How can a binder cover a surface where nonpolar side chains lie among charged ones and exposed backbone? Burying the first is usually favorable, while the others need partners to replace the water they lose. This is the problem posed by a site on the copper amine oxidase-like N-terminal domain-containing protein from Caldisericota.

Target sequence: MLVNDKFIDTDAAPVIINSRTLVPIRFISEALGANVQWFDKDKKVLIRLKNTEVSLFIENPKAYVDGKEVTIDPQNSKVVPIIIGGRTFVPIRFISEAFGANVQWDPFLRQVTITLEG

Starting binder, a nanobody: QVQLVESGGGLVQAGGSLRLSCAASGRSISTYNMAWFRQAPGKEREFVAAVLRTGIIRYADSVKGRFTISRDNAKNTVFLQMNSLKPEDTAVYYCAAITPGRNYYIPEYYDYWGQGTQVTVSS

Structure prediction before any mutation:
């Protein structure tokens, strides 16, 4: 996986579910330098970067950005955070929009590229 | 193809308010992230506010608390309510549309632009 033209080696590959790319939450922490916390009781992922806070909930199409409820994918309500093989996966496009990053998916290389600045 | 037409600009005294509208045609804006940019004479085009298809809203620090962006997908229209206007807000204001998954702070990534509407704030 690439961040600002740097390759990030993660221990889990991106997955495509419901026509959307999901990535392990470790990728978010390492790729963006974001603080990522998991809350098992609530099945919640909390992501903080700069002045933005994002809360995501497993199998929930709603999320919170800075305390305001938003829809992860208004064109596809089946796009939700999931757990696969003990790892938590989140929709990468939603994360990139919350933090204003570019996201590219290369289906040939099975590679996610994220660029925080232009 | 999406066509964007801004309206609502004009001359206003400092402390006043204006409401800009951006009427879209050609395609629904429901799948686009929508933004306002502005450009003052001799300056580069700068980000003002965005309202994303997800409902996420972002403001430039210089306008936060004074400006409110909104969208009405049914009317295919975006609005910018500008309160407590300052002379520094004087600029041509542009409505723009970008596909999701790109950095919406960067004007070069936007697919569609309106022609702009002049906002002039007198002291």
């Amino acid at each position: 996986m690439l961040v600002n033209d740097k390759f990030i080696d993660t221990d889990a590959a991106p997955v495509i579910i419901n026509s959307r790319t999901l990535v392990p939450i470790r990728f978010i922490s390492e790729a963006l330098g974001a603080n990522v916390q998991w809350f098992d009781k609530d099945k919640k992922v909390l992501i903080r970067l700069k002045n933005t806070e994002v809360s995501l909930f497993i199998e929930n199409p709603k999320a919170y950005v800075d305390g305001k409820e938003v829809t992860i994918d208004p064109q596809n309500s089946k796009v939700v955070p999931i757990i696969i093989g003990g790892r938590t996966f989140v929709p990468i496009r939603f994360i990139s929009e919350a933090f204003g990053a570019n996201v590219q998916w290369d289906p040939f290389l099975r590679q996610v590229t994220i660029t925080l600045e232009g | 193809q999406v066509q964007l037409v801004e309206s609502g600009g004009g001359l206003v005294q400092a402390g006043g308010s204006l409401r800009l509208s951006c009427a879209a045609s050609g395609r629904s804006i429901s799948t686009y992230n929508m933004a306002w940019f502005r450009q003052a004479p001799g300056k580069e085009r700068e980000f003002v506010a965005a309202v994303l298809r997800t409902g996420i809203i972002r403001y430039a620090d210089s306008v936060k608390g004074r400006f409110t962006i909104s969208r009405d997908n049914a009317k295919n229209t975006v609005f910018l309510q500008m309160n407590s206007l300052k002379p520094e807000d004087t600029a041509v204001y542009y409505c723009a549309a970008i596909t999701p998954g790109r950095n919406y702070y960067i004007p070069e990534y936007y697919d569609y632009w309106g022609q702009g509407t002049q906002v002039t704030v007198s002291s």

All structures and binding outcomes here come from computation, not measurement. Numbering runs sequentially along each chain, without an antibody scheme. Each round mutates the reference, meaning the best binder so far.

Round 1. Where does the I56→R variant, mutated in CDR2, land relative to the starting reference?

Prediction: Far below it. I56 rests against the target's V65, V70, F94, E97 and A98, a mostly nonpolar patch. The variant has no reliable pose, plausibly because burying a charge there is costly.

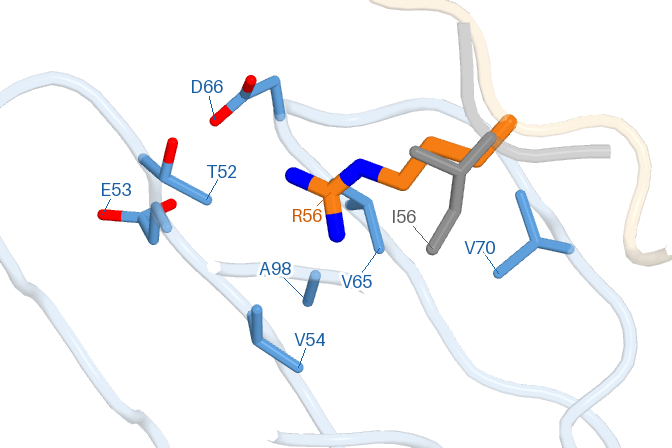
I56→R overlaid on the reference pose, with the old side chain gray, the new one orange and target residues, including V65, V70 and A98, blue. In every panel, a dashed line is a polar contact in that particular model; the text goes by what most predictions agree on, which may be fewer bonds.

Round 2. Would N33→S in CDR1, with Y104→K and Y109→R in CDR3, make binding weaker or stronger?

Prediction: Much weaker, most likely. Both tyrosines lie against the target and hydrogen-bond to its backbone, Y104 at E97 and Y109 at G118, while N33 only grazes E97. Flexible cations may replace these rings poorly, but no dependable pose shows which mutation matters.

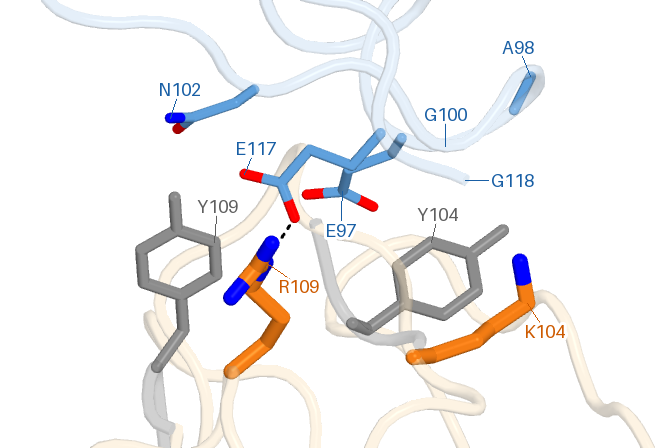
Y104→K and Y109→R near target E97, G100, N102 and G118.

Round 3. What do I56→H and R58→S in CDR2, with Y105→S in CDR3, do to binding?

Prediction: They severely impair it. The nonpolar I56 becomes polar, and the side chains that form a salt bridge to target D66 (R58) and cover target G100 (Y105) are removed. Any of these could explain why the variant cannot be placed with confidence.

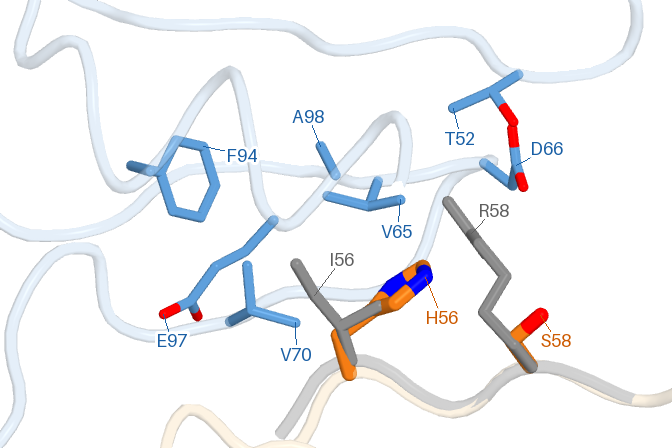
I56→H and R58→S overlaid on the reference pose near target V65, D66 and F94.

Round 4. Is T54→L in CDR2, with G101→L and N103→T in CDR3, likely to make the binder stickier?

Prediction: No, likely far less sticky. T54 and G101 pair backbone to backbone with the target's T71 and V103, and N103 hydrogen-bonds to its backbone at G100 and L116. Leucines might crowd such close approaches, though the variant's placement is uncertain.

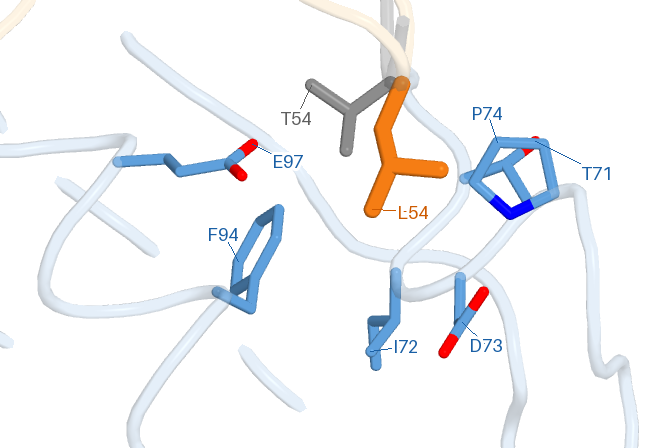
T54→L overlaid on the reference pose near target T71, P74 and F94.

Round 5. Where does a variant with N33→H, T54→S and, in CDR3, P100→E land against the reference?

Prediction: Far below it. N33 and P100 both skim target E97, while T54 leans on target T71 and F94. No clear pose emerges, so charge repulsion from E97 and the loss of threonine's methyl group are only possible causes.

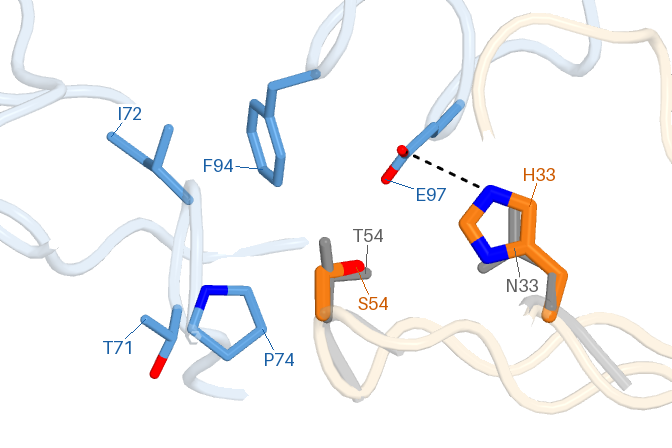
T54→S and N33→H near target T71, F94 and E97.

Round 6. Would the variant with I56→E and R58→Y bind more weakly or more strongly?

Prediction: Far more weakly, most likely. Glutamate would bring a charge into I56's nonpolar patch, and tyrosine cannot keep R58's salt bridge to target D66. The variant lacks a trustworthy pose, as with the opposite charge at position 56.

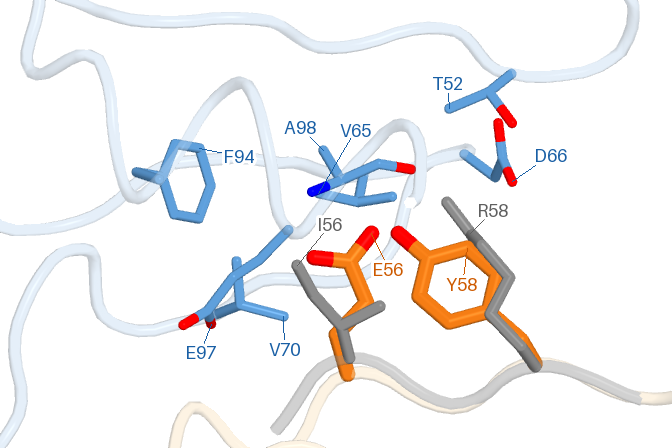
I56→E and R58→Y overlaid on the reference pose near target V65, D66 and E97.

Round 7. How do R53→N, T54→G and I56→L, all in CDR2, affect binding?

Prediction: They impair it. N53 still touches target P74 but loses arginine's salt bridges to D73 and E97 and its hydrogen bond to Q75. G54 retains only the backbone bond to target T71. L56 reaches just V65 and A98 of the target's patch, suggesting that shape matters as well as greasiness.

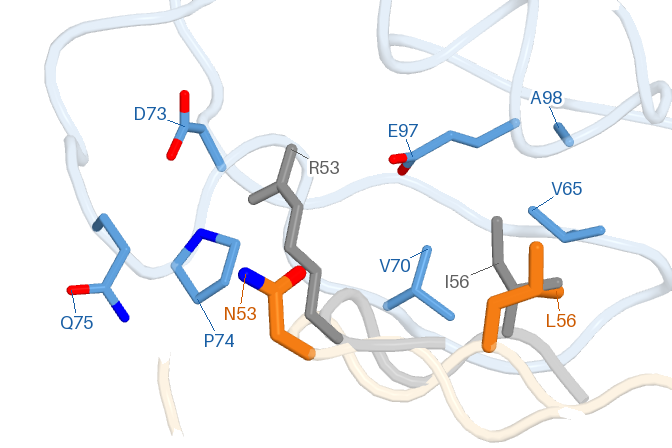
I56→L and R53→N near target V65, D73, P74 and A98.

Round 8. Is R53→D, with I106→K and Y109→T in CDR3, likely to make the binder stickier?

Prediction: Yes, likely stickier, and this becomes the reference. D53 removes a positive charge near target R93, but gives up both salt bridges and sits near the like-charged E97. K106 brushes target E117, and T109 loses tyrosine's contacts. Elsewhere, N33 and N103 gain hydrogen bonds to the target's E97 and E117, while two bonds to its backbone disappear. This mixed exchange does not clearly explain the gain.

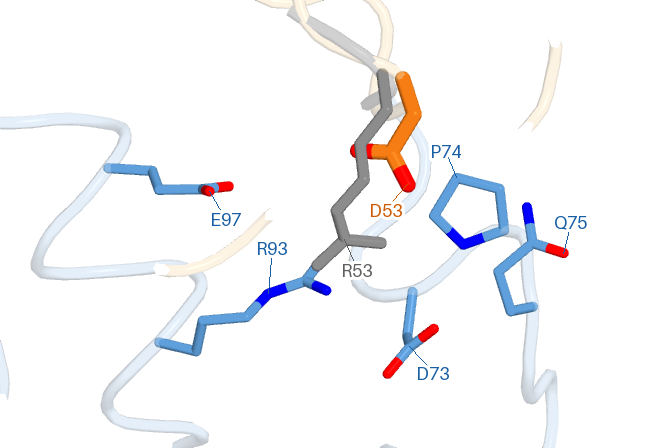
R53→D near target D73, P74, R93 and E97.

Round 9. Where does a variant with L52→N in CDR2, Y104→L and K106→R land relative to the new reference?

Prediction: Far below it. L52 and Y104 both press against target E97, whereas K106 hardly meets the target. Leucine cannot supply tyrosine's hydrogen bond to the target backbone, one possible reason that no convincing pose is found.

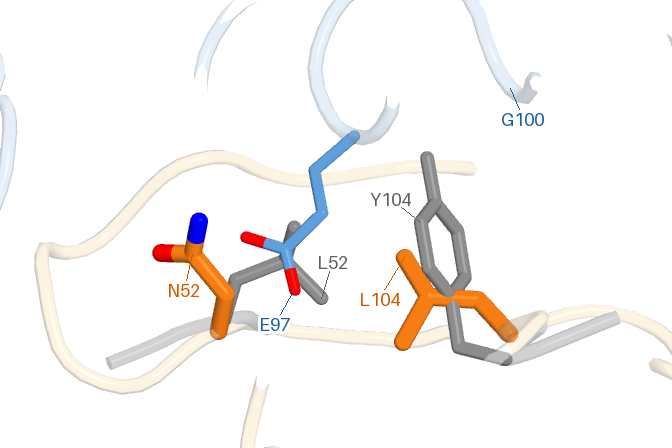
Y104→L and L52→N overlaid on the reference pose near target E97 and G100.

Round 10. Would R58→K with P100→L make binding weaker or stronger?

Prediction: Stronger, most likely, and both are carried forward. K58 keeps the hydrogen bond to the backbone of target A98 but loses the salt bridge to D66. L100 settles against target R93, which proline scarcely reaches. Leucine may suit the hydrocarbon stem of that arginine, although the two mutations are not tested separately.

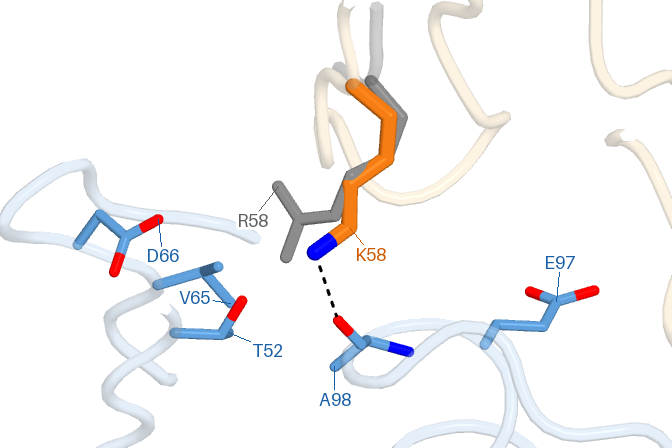
R58→K near target T52, D66 and A98.

Round 11. What do N33→W, D53→Q and T54→N do to binding?

Prediction: They greatly impair it. W33 lies against target E97 without asparagine's hydrogen bond, and Q53 loses the salt bridge that D53 makes to target R93 in this reference. N54 gains a hydrogen bond to target E97, apparently too little compensation, and I56 loses touch with target V65.

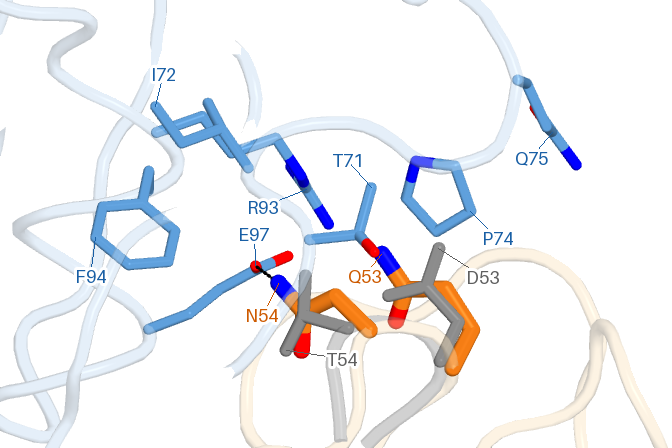
T54→N and D53→Q near target T71, P74, R93 and E97.

Round 12. Is I56→A likely to make the binder stickier?

Prediction: No, likely much less sticky. I56 spans the target's V65, V70, F94 and A98, and the alanine variant has no reliable placement. Since alanine adds no charge, the patch seems to need filling as well as a nonpolar partner.

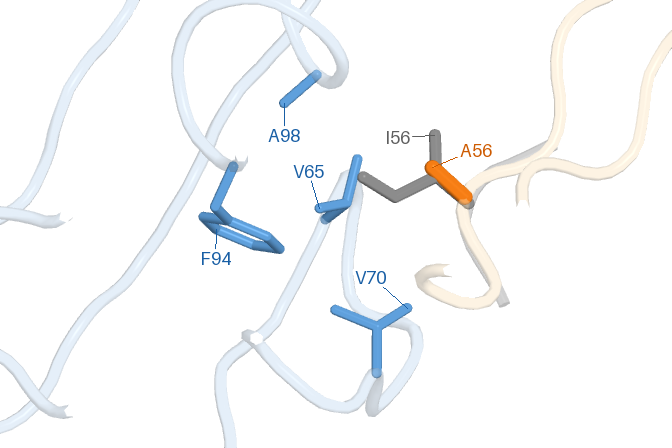
I56→A overlaid on the reference pose near target V65, V70, F94 and A98.

Round 13. Where does the T31→G variant, mutated in CDR1, land relative to the reference?

Prediction: Above it, so it becomes the reference. Position 31 only grazes target Q75 either way. However, S30 now hydrogen-bonds to Q75 through its side chain instead of its backbone, and D53 gains a bond to the same target residue. Glycine's flexibility may let these neighbors adjust.

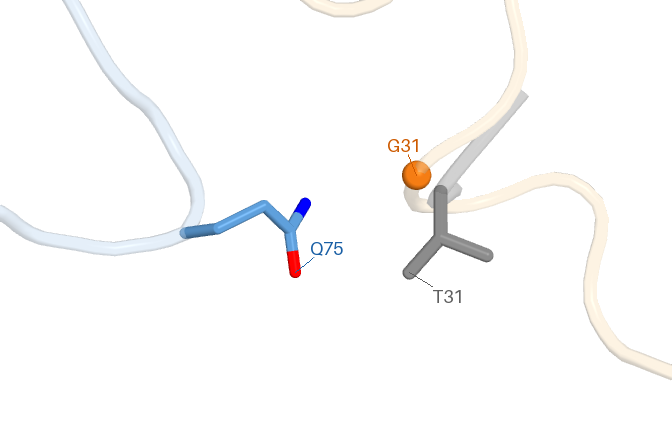
T31→G near target Q75.

Round 14. Would G55→W in CDR2 make binding weaker or stronger?

Prediction: Much weaker, most likely. The backbone of G55 hydrogen-bonds to target K68. Tryptophan loses that bond and offers only a glancing contact with target V70, perhaps because this turn needs a backbone shape that glycine adopts most easily.

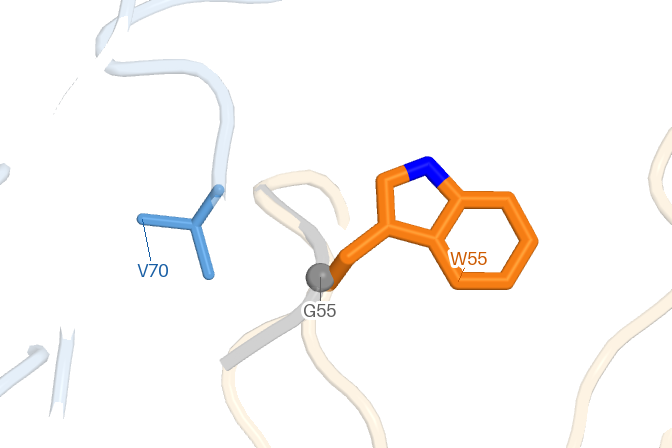
G55→W near target V70.

Round 15. How do G31→N and G101→V affect binding?

Prediction: They sharply impair it. G31 makes little contact, while the backbone of G101 hydrogen-bonds to target E97. Branched valine could disturb that approach, but the pose is uncertain and the loss of either glycine could be responsible.

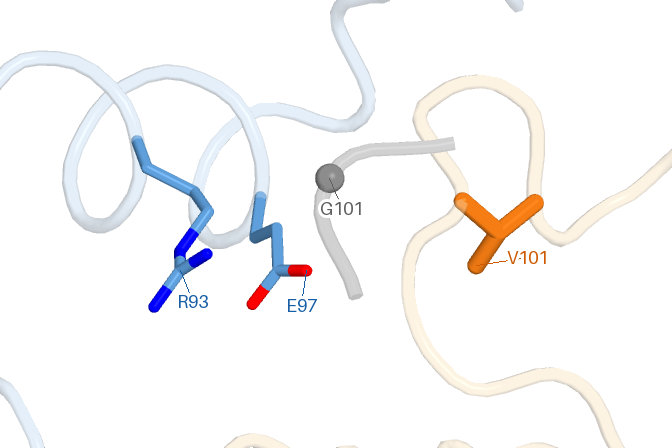
G101→V overlaid on the reference pose near target R93 and E97.

Round 16. Is Y104→H likely to make the binder stickier?

Prediction: No, likely far less sticky. Y104 covers the target's E97 and G100 and hydrogen-bonds to the E97 backbone, while histidine hardly reaches either. This single mutation suggests that a smaller ring cannot replace tyrosine's length and hydroxyl group.

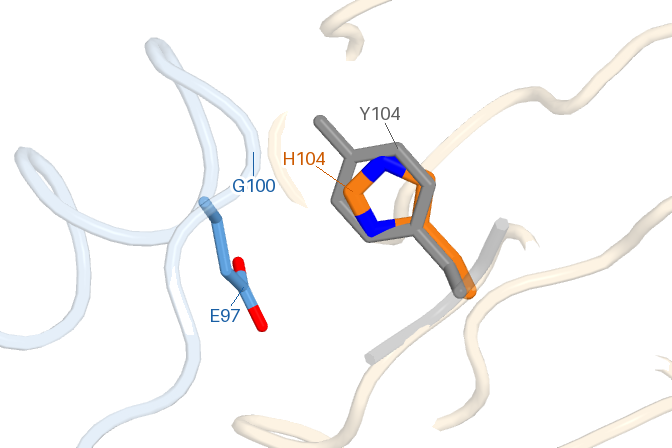
Y104→H near target E97 and G100.

Round 17. Where does the variant with T54→L, K58→N and Y104→R land against the reference?

Prediction: Far below it. T54 sits against target T71, and K58 hydrogen-bonds to the target's T52 and A98, which asparagine may be too short to reach. No dependable pose results, and replacing Y104 beside target E97 could be damaging enough by itself.

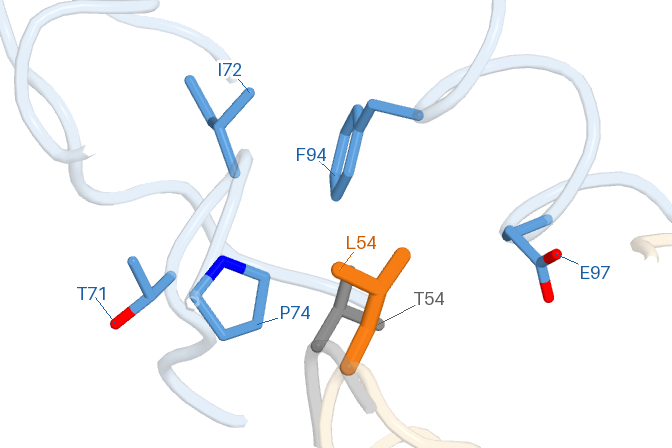
T54→L near target T71, P74 and F94.

Round 18. Would T54→R, G55→R and N103→S make binding weaker or stronger?

Prediction: Much weaker, most likely. The backbones of T54 and G55 bond to the target's T71 and K68, and N103 rests on its E117. Two bulky cations may distort the CDR2 turn or repel target K68 and R93, though the variant cannot be placed well enough to tell.

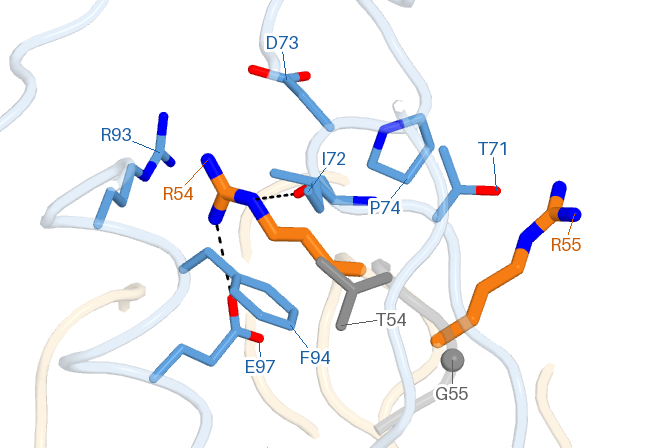
T54→R and G55→R near target T71, D73, R93 and E97.

The best design overall is the reference from round 13, predicted to bind far better than the start. It carries T31→G, R53→D, R58→K, P100→L, I106→K and Y109→T, and its modelled interface is a confident one.

Final sequence: QVQLVESGGGLVQAGGSLRLSCAASGRSISGYNMAWFRQAPGKEREFVAAVLDTGIIKYADSVKGRFTISRDNAKNTVFLQMNSLKPEDTAVYYCAAITLGRNYYKPETYDYWGQGTQVTVSS

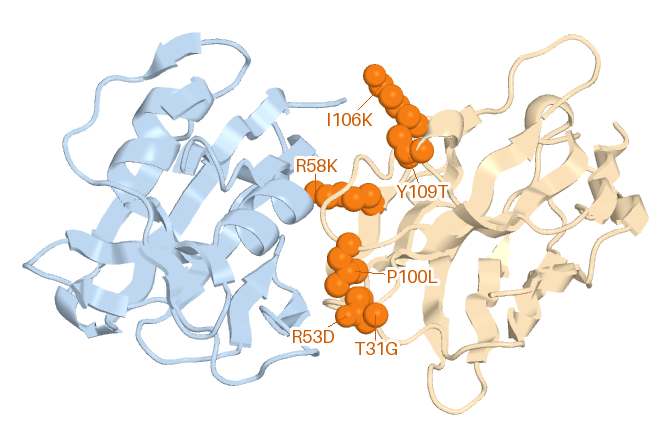
The final complex, with the target pale blue, the binder pale orange and side chains that differ from the start as orange spheres.

What does this target want from a binder? The predictions most clearly favor isoleucine at 56 to fill the target's V65, V70, F94 and A98 patch, and tyrosine at 104 to cover its E97 and G100 and bond to its backbone. They also favor glycine at 55, beside target K68, and at 31, where it appears to help S30 and D53 engage target Q75.

Evidence elsewhere comes from grouped mutations and is less certain. The favored binder has threonine at 54 against target T71, leucines at 52 and 100 against target E97 and R93, and N33 and G101 hydrogen-bonded to target E97. It places aspartate at 53 against target P74, lysine at 58 to bond with target T52 and A98, and lysine at 106 in a salt bridge with target E117.

The predictions argue against a charged or very small side chain at 56, replacing Y104, and adding bulk at 55 or, more tentatively, at 54 and 101. They give no reason to preserve every salt bridge, since two of the favored variants give some up.